Researcher: The site on the immunity protein Imm1 from Amycolatopsis mixes aromatic side chains with acidic and basic ones. How does a small binder cover the oily surface while accommodating the charges beside it? We start with an 85-residue minibinder.

Target sequence: MSEPSTRGLDWWRGDRARWVELCFTASPDESAADLHAAARAAVLRELFEDSTDEDADFLVYLLAQETLMHQSGWSFSDSMGMAALLVAERKRLADVFALWNAKNANFDTMFGLDSELLFAPGVEETIVFVEASDDPARDGIMRYVSGTSLPTDTEVSARMAGLRHYHTA

Starting binder: SEKKEKIEELKEKLKELLEILVEGVDEDDKKIMIDFVDAGFEFPQDPDKERIMKDIIREIKGSPKKELYKEFREVYKEAMKLKNE

Computed backbone of the complex, before any changes:
Amino acid sequence: MSEPSTRGLDWWRGDRARWVELCFTASPDESAADLHAAARAAVLRELFEDSTDEDADFLVYLLAQETLMHQSGWSFSDSMGMAALLVAERKRLADVFALWNAKNANFDTMFGLDSELLFAPGVEETIVFVEASDDPARDGIMRYVSGTSLPTDTEVSARMAGLRHYHTA
Amino acid sequence: SEKKEKIEELKEKLKELLEILVEGVDEDDKKIMIDFVDAGFEFPQDPDKERIMKDIIREIKGSPKKELYKEFREVYKEAMKLKNE
């Protein structure tokens, strides 16, 4: 099998069974948060340059692995921020739950991952969708939005564009 | 209850750590972090307050206090674990 760090996006797009090679894998000595963190970051950087709506499930998978890493670790990494932005840019209503779970992964992500990303498909549309859902995160999201001054759709778009600029370095 | 008492102990420990971690931060901004702990770790329900929290965390992580911040995070994780049980 080829090394993950030497493969291109077509390799990952060709077979979902390969994604497990990018899964969160705790380091035995705990000096590194995750054995696959560097490979995952490299793949996310490639996707940042060259992703489409066909990558949406792969992006959610990668975000979920970043979430697991951050639940066991300490920080809010650029890789998680990039994964969250790429997921949000696909504008799929159901991805709000993955974004919420990432935002709640640890203390740093709670305030580091911008809440605008939750509403990428539309603020009103996302709230209606979440309210009708049976996902475990539904009640937490509904509490959050019920007492919060929400962004406008224009503010959401502007924040996402700003995050894309931040990651373009 | 025993769980409630333990959570309150952990909240007090978090506030002790915050006193050191946020030394030099504006008093109104400090209050936002203290209120988050006292309220039982609920989002402040205000995007401006979330931004302030984000900025404080960035300052702590860029300072010599990062080891103390690791202790704060471990106490926070324990408190959240008990809260969610």

Modeller: Every structure and every change in binding here is computed, and none is measured. In the starting model, the binder's second, third and fourth helices surround the target's F107 and F111, while a loop lies against its Y144. The target's K103, D108 and D114 form salt bridges with the binder.

Researcher: In the opening round, does M to Y at position 53, in the binder's third helix, improve binding?

Modeller: No, it makes predicted binding worse. Tyrosine lies against the target's F111 just as methionine does, but the binder's K54 comes off that ring and its E50 stops packing on the target's Y144. A bulky, rigid ring may crowd its neighbours here. M53 stays.

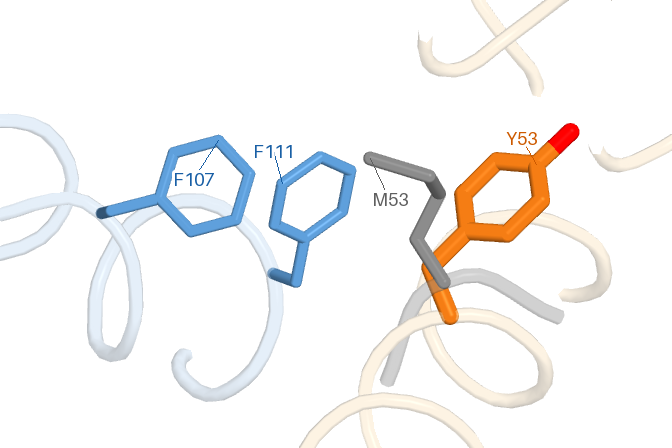
M to Y at position 53 beside the target's F107 and F111, with the old side chain gray, the new one orange and target residues blue. Each close-up shows one of several predicted models, with close polar atoms joined by dashes; a bond that most other predictions lack is treated as absent in the text.

Researcher: With P to N at position 47, at the start of that helix, does the binder retain less affinity?

Modeller: No, it is predicted to retain about the same. Proline only grazes the target's S149. Asparagine comes near S115, E116 and T148 as well, but engages none firmly, which may be why little changes. We keep proline.

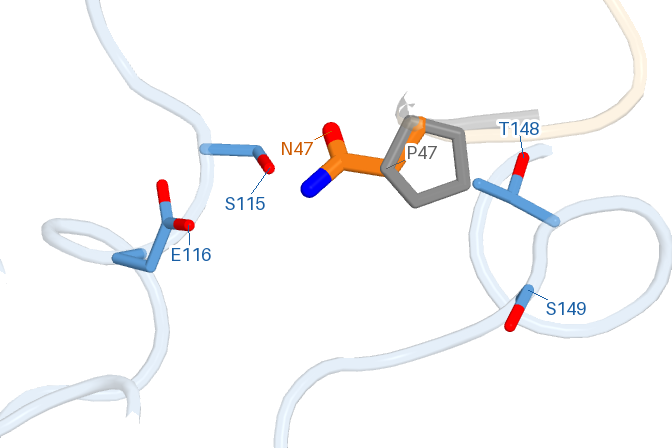
P to N at position 47, with the target's S115, E116, T148 and S149.

Researcher: Does R to H at position 73, in the fourth helix, hurt binding?

Modeller: No, it helps in the prediction. Arginine rests on the target's W74 and forms a salt bridge with D108. Histidine trades that bridge for hydrogen bonds to D108 and the W74 backbone, and packs against W74, N106, F107 and D108. A compact ring with polar nitrogens seems to suit a spot that is both aromatic and polar. H73 enters the working design.

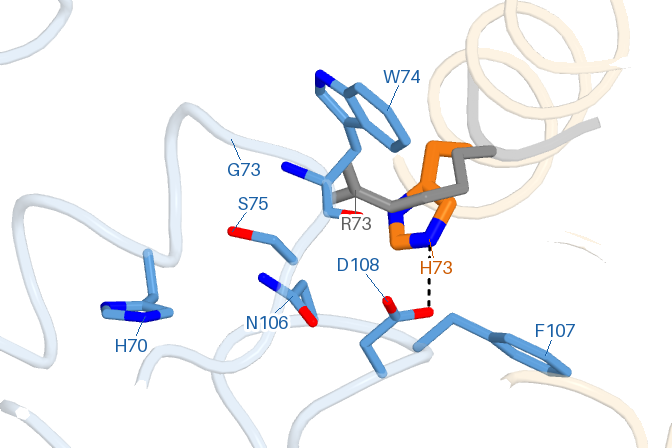
R to H at position 73, with target residues including W74, N106, F107 and D108.

Researcher: Does F to H at position 36, in the second helix, improve on that working design?

Modeller: No, the prediction is roughly neutral. Both rings sit against the target's F107, M110 and F111, so a flat side chain may be enough, even a more polar one. Nearby, the binder's E50 shifts its hydrogen bonding from the target's Y144 to S115. F36 remains.

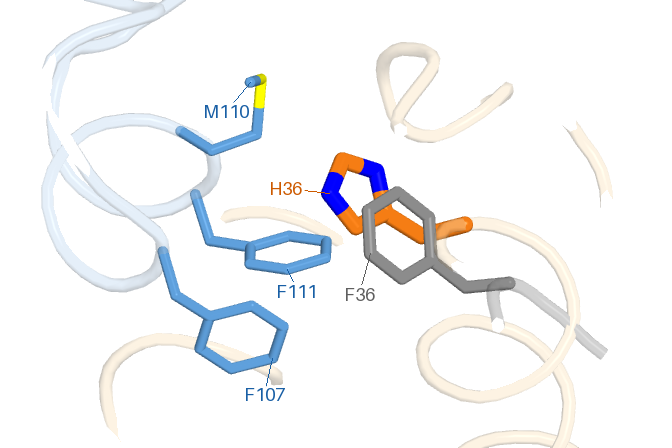
F to H at position 36, with the target's F107, M110 and F111.

Researcher: Does the variant with E to L at position 50, in the third helix, retain less affinity?

Modeller: Yes, far less, as modelled. Glutamate forms a salt bridge with the target's K103, hydrogen-bonds to Y144 and packs against F111 and Y144. Leucine can make neither polar bond and finds no lasting contact. The binder's M33 and F36 also lose hydrophobic packing, suggesting that the glutamate helps seat the wider interface. We keep E50.

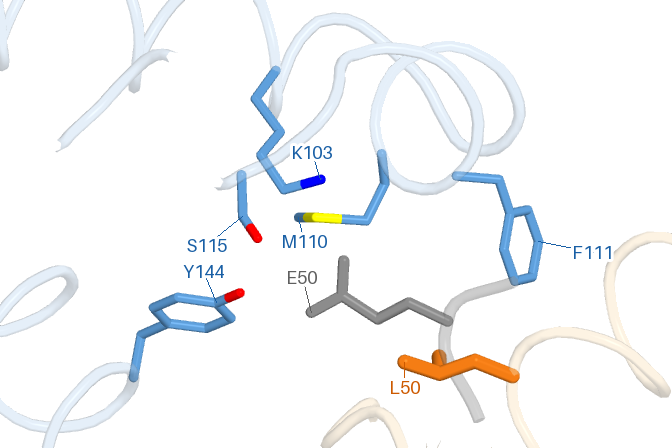
E to L at position 50, with target residues including K103, F111 and Y144.

Researcher: Does F to P at position 43, in the loop before the third helix, hurt binding?

Modeller: No, predicted binding is essentially unchanged. Phenylalanine touches the target's W100, K103, M110 and Y144, and proline reaches all but K103. A smaller nonpolar ring apparently covers this surface well enough, though with no gain, F43 stays.

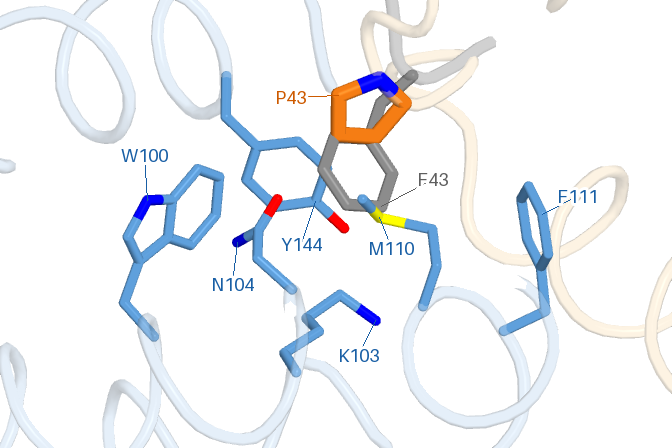
F to P at position 43, with target residues including W100, K103, M110 and Y144.

Researcher: Does E to R at position 50 improve binding?

Modeller: No, it makes computed binding far worse. The glutamate's bonds to the target's K103 and Y144 disappear, and arginine settles on nothing in their place. Its positive charge is a poor match for K103, but uncharged leucine also fares badly, so losing the carboxylate is the likelier shared cause. E50 is retained.

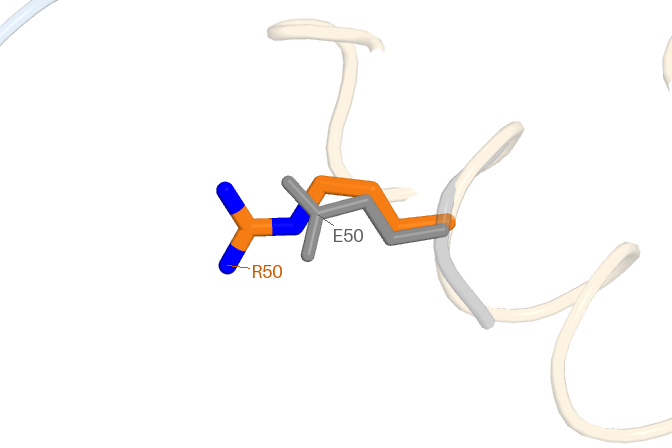
E to R at position 50, with the old binder overlaid on the new pose and no target residue near enough to draw.

Researcher: With P to E at position 44, in the loop, does the binder retain less affinity?

Modeller: No, it is predicted to hold more. Proline packs on the target's F111, whereas glutamate lies against G147. The binder's F43 moves onto F111, giving up W100 and K103, and its Q45 gains a hydrogen bond to the target's S115 and a backbone-to-backbone one with Y144. The glutamate forms no salt bridge, so the benefit may come from releasing proline's constraint and letting the loop resettle. E44 joins H73 in the working design.

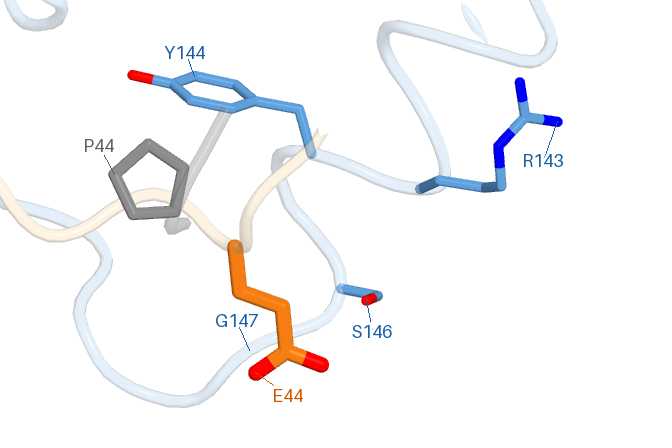
P to E at position 44, with the old binder overlaid on the new pose and the target's R143, Y144, S146 and G147 shown.

Researcher: Does K to Y at position 70, in the fourth helix, hurt binding?

Modeller: No, binding is essentially unchanged in the model. Either side chain leans on the target's W74. The binder's E74 gains contact with that tryptophan while its K61 and Y69 lose their packing on it, so the changes may cancel. K70 stays.

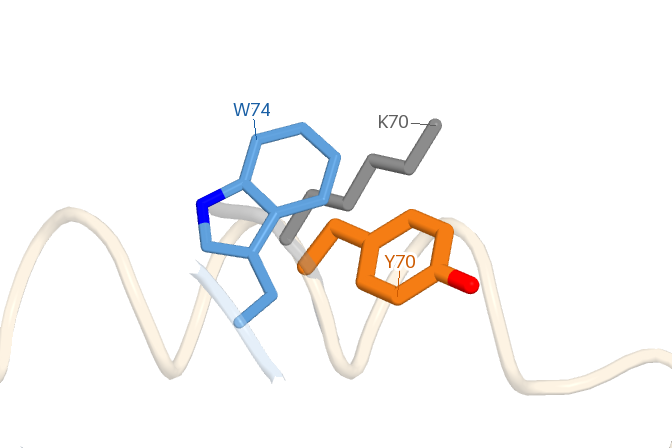
K to Y at position 70, beside the target's W74.

Researcher: Does K to Y at position 77, further along that helix, improve binding?

Modeller: No, it is predicted to be roughly neutral. Tyrosine settles against the target's Q71 and S72, which lysine only brushes. Meanwhile the binder's F43 loses the target's M110 and Y144, perhaps offsetting the extra contact at this edge. We keep K77.

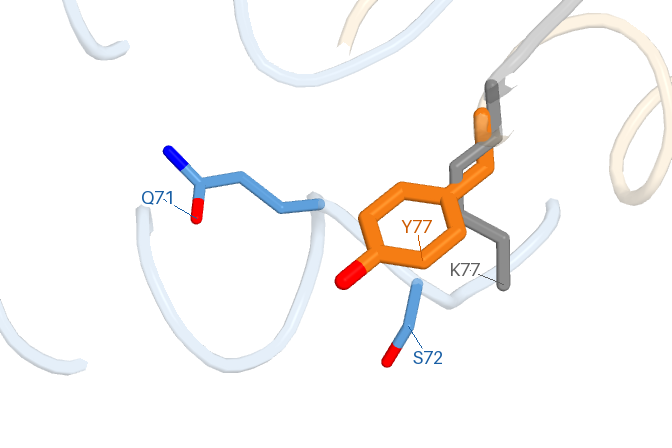
K to Y at position 77, with the target's Q71 and S72.

Researcher: Does the variant with F to G at position 43 retain less affinity?

Modeller: Yes, its expected affinity is lower. In the working design, phenylalanine covers the target's M110, F111 and Y144, while glycine scarcely reaches Y144. Since proline is tolerated in the earlier version of this loop, the position probably needs some nonpolar bulk or backbone restraint, and glycine offers neither. F43 remains.

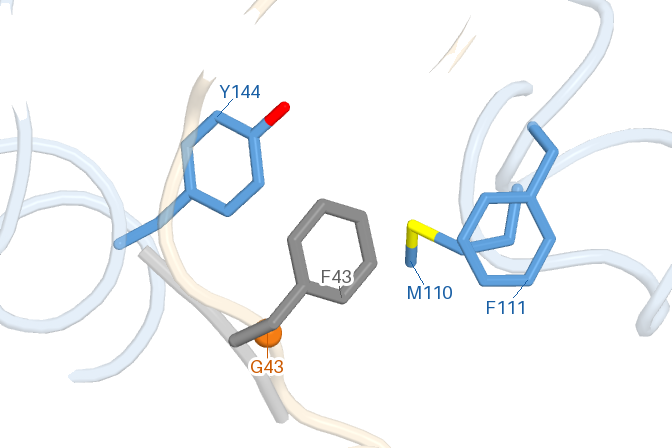
F to G at position 43, with the target's M110, F111 and Y144.

Researcher: Does Y to V at position 69, in the fourth helix, hurt binding?

Modeller: Yes, it hurts predicted binding badly. Tyrosine packs against the target's W74, F107 and D108 and hydrogen-bonds to D108. Valine, short and lacking a hydroxyl, keeps only a glancing contact with W74. Further away, the binder's R51 loses its salt bridge to the target's D114. Ring and hydroxyl go together here, so we cannot say which matters more. Y69 stays.

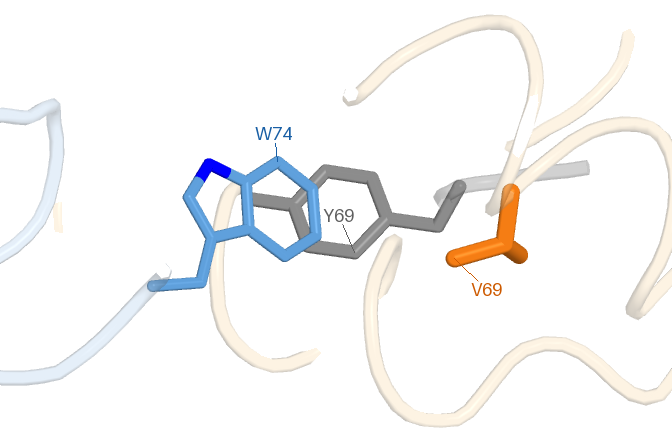
Y to V at position 69, with the old binder overlaid on the new pose and the target's W74 shown.

Researcher: Does M to E at position 53 improve binding?

Modeller: No, it comes out roughly neutral in the prediction. Glutamate packs on the target's F111 as methionine does, presumably through its methylene groups. Set beside the tyrosine result, this suggests that a slender, flexible shape counts for more here than charge. We keep M53.

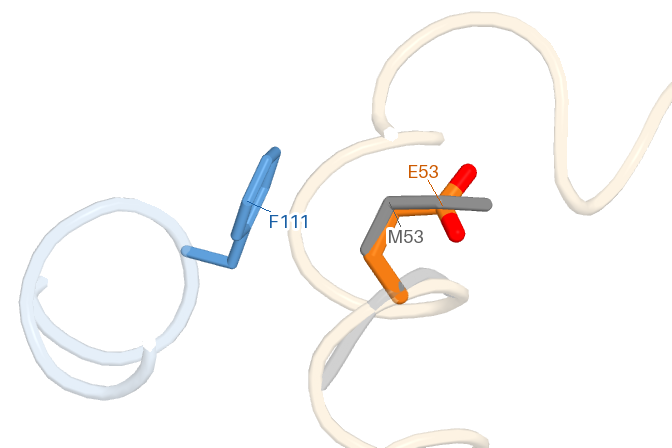
M to E at position 53, beside the target's F111.

Researcher: With I to K at position 57, in the third helix, does the binder retain less affinity?

Modeller: Yes, it is predicted to retain less. Isoleucine nestles against the target's F107, D108 and F111. Lysine gives up that packing for a salt bridge to D108, the binder shifts on the target, and its F43 leaves the target's M110 and Y144. The new charge pair apparently cannot repay the lost hydrophobic fit. I57 stays.

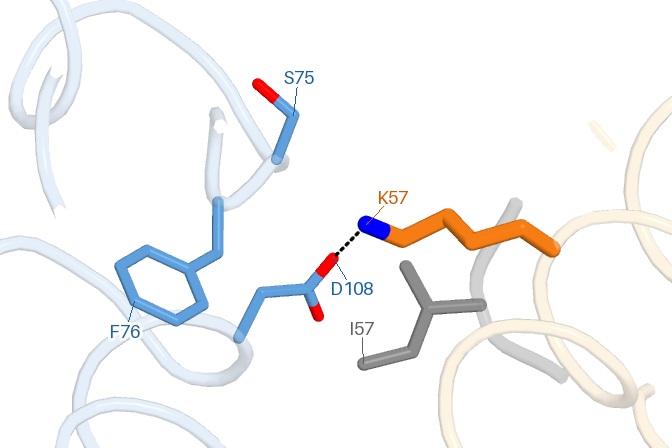
I to K at position 57, with the old binder overlaid on the new pose and the target's S75, F76 and D108 shown.

Researcher: Does E to M at position 50 hurt binding?

Modeller: Yes, the predicted loss is large. Methionine does reach the target's F111, but cannot replace the salt bridge to K103 or the hydrogen bond to Y144. The binder's Q45 also loses its backbone bond with Y144. Along with leucine and arginine, this points to a need for the acidic group itself. E50 is kept.

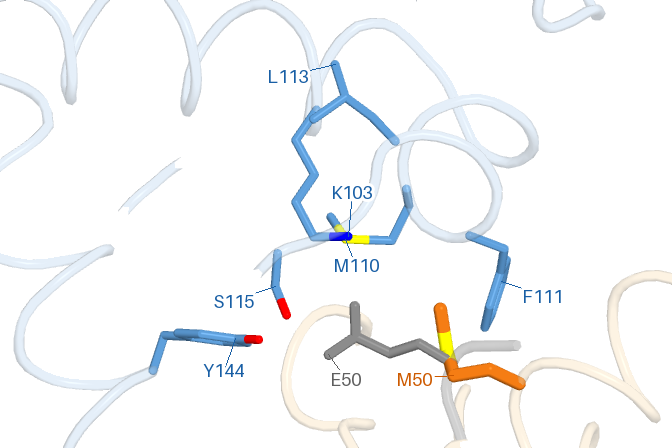
E to M at position 50, with target residues including K103, F111 and Y144.

Researcher: Does D to N at position 46, in the loop, improve binding?

Modeller: No, the computed effect is roughly neutral. These similarly shaped side chains both rest on the target's S149, and no other contact changes, so the charge seems to matter little. D46 remains.

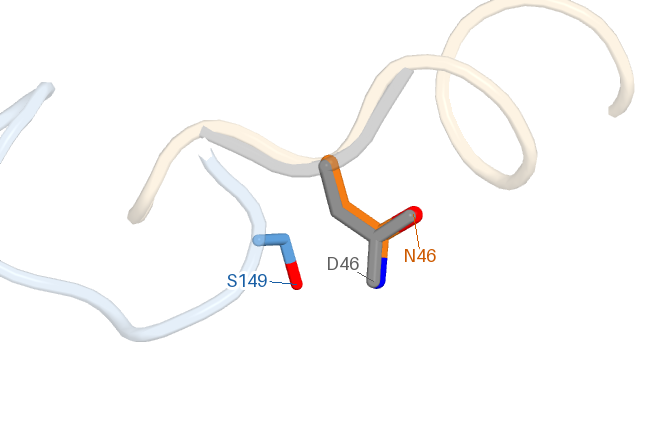
D to N at position 46, beside the target's S149.

Researcher: Which design comes out best overall?

Modeller: The one carrying two substitutions, R to H at position 73 and P to E at position 44. It is predicted to bind far better than the starting binder, and its interface is modelled with confidence.

Final binder: SEKKEKIEELKEKLKELLEILVEGVDEDDKKIMIDFVDAGFEFEQDPDKERIMKDIIREIKGSPKKELYKEFHEVYKEAMKLKNE

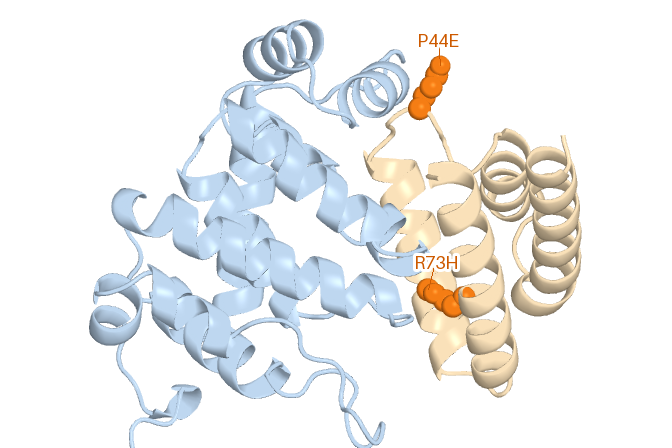
The final complex, with the target pale blue, the binder pale orange and the changed side chains at positions 44 and 73 as orange spheres.

Researcher: What does this target want from a binder?

Modeller: The predictions favor a hydrophobic centre bordered by well-placed polar groups. In the binder, that means an acid at position 50 for the target's K103 and Y144, and nonpolar packing at 57 against F107 and F111. Tyrosine at 69 and histidine at 73 each lay a ring against the target's W74 and F107 while hydrogen-bonding to D108. In the binder's loop, the models favor a nonpolar ring at 43 and glutamate over proline at 44.

Binder positions 36, 46, 47, 70 and 77 tolerate the substitutions tried without predicted gain, and 53 accepts either slender side chain. The predictions argue against removing the acid at 50, shrinking 69 to valine or 43 to glycine, putting a bulky ring at 53, or trading the packing at 57 for a salt bridge.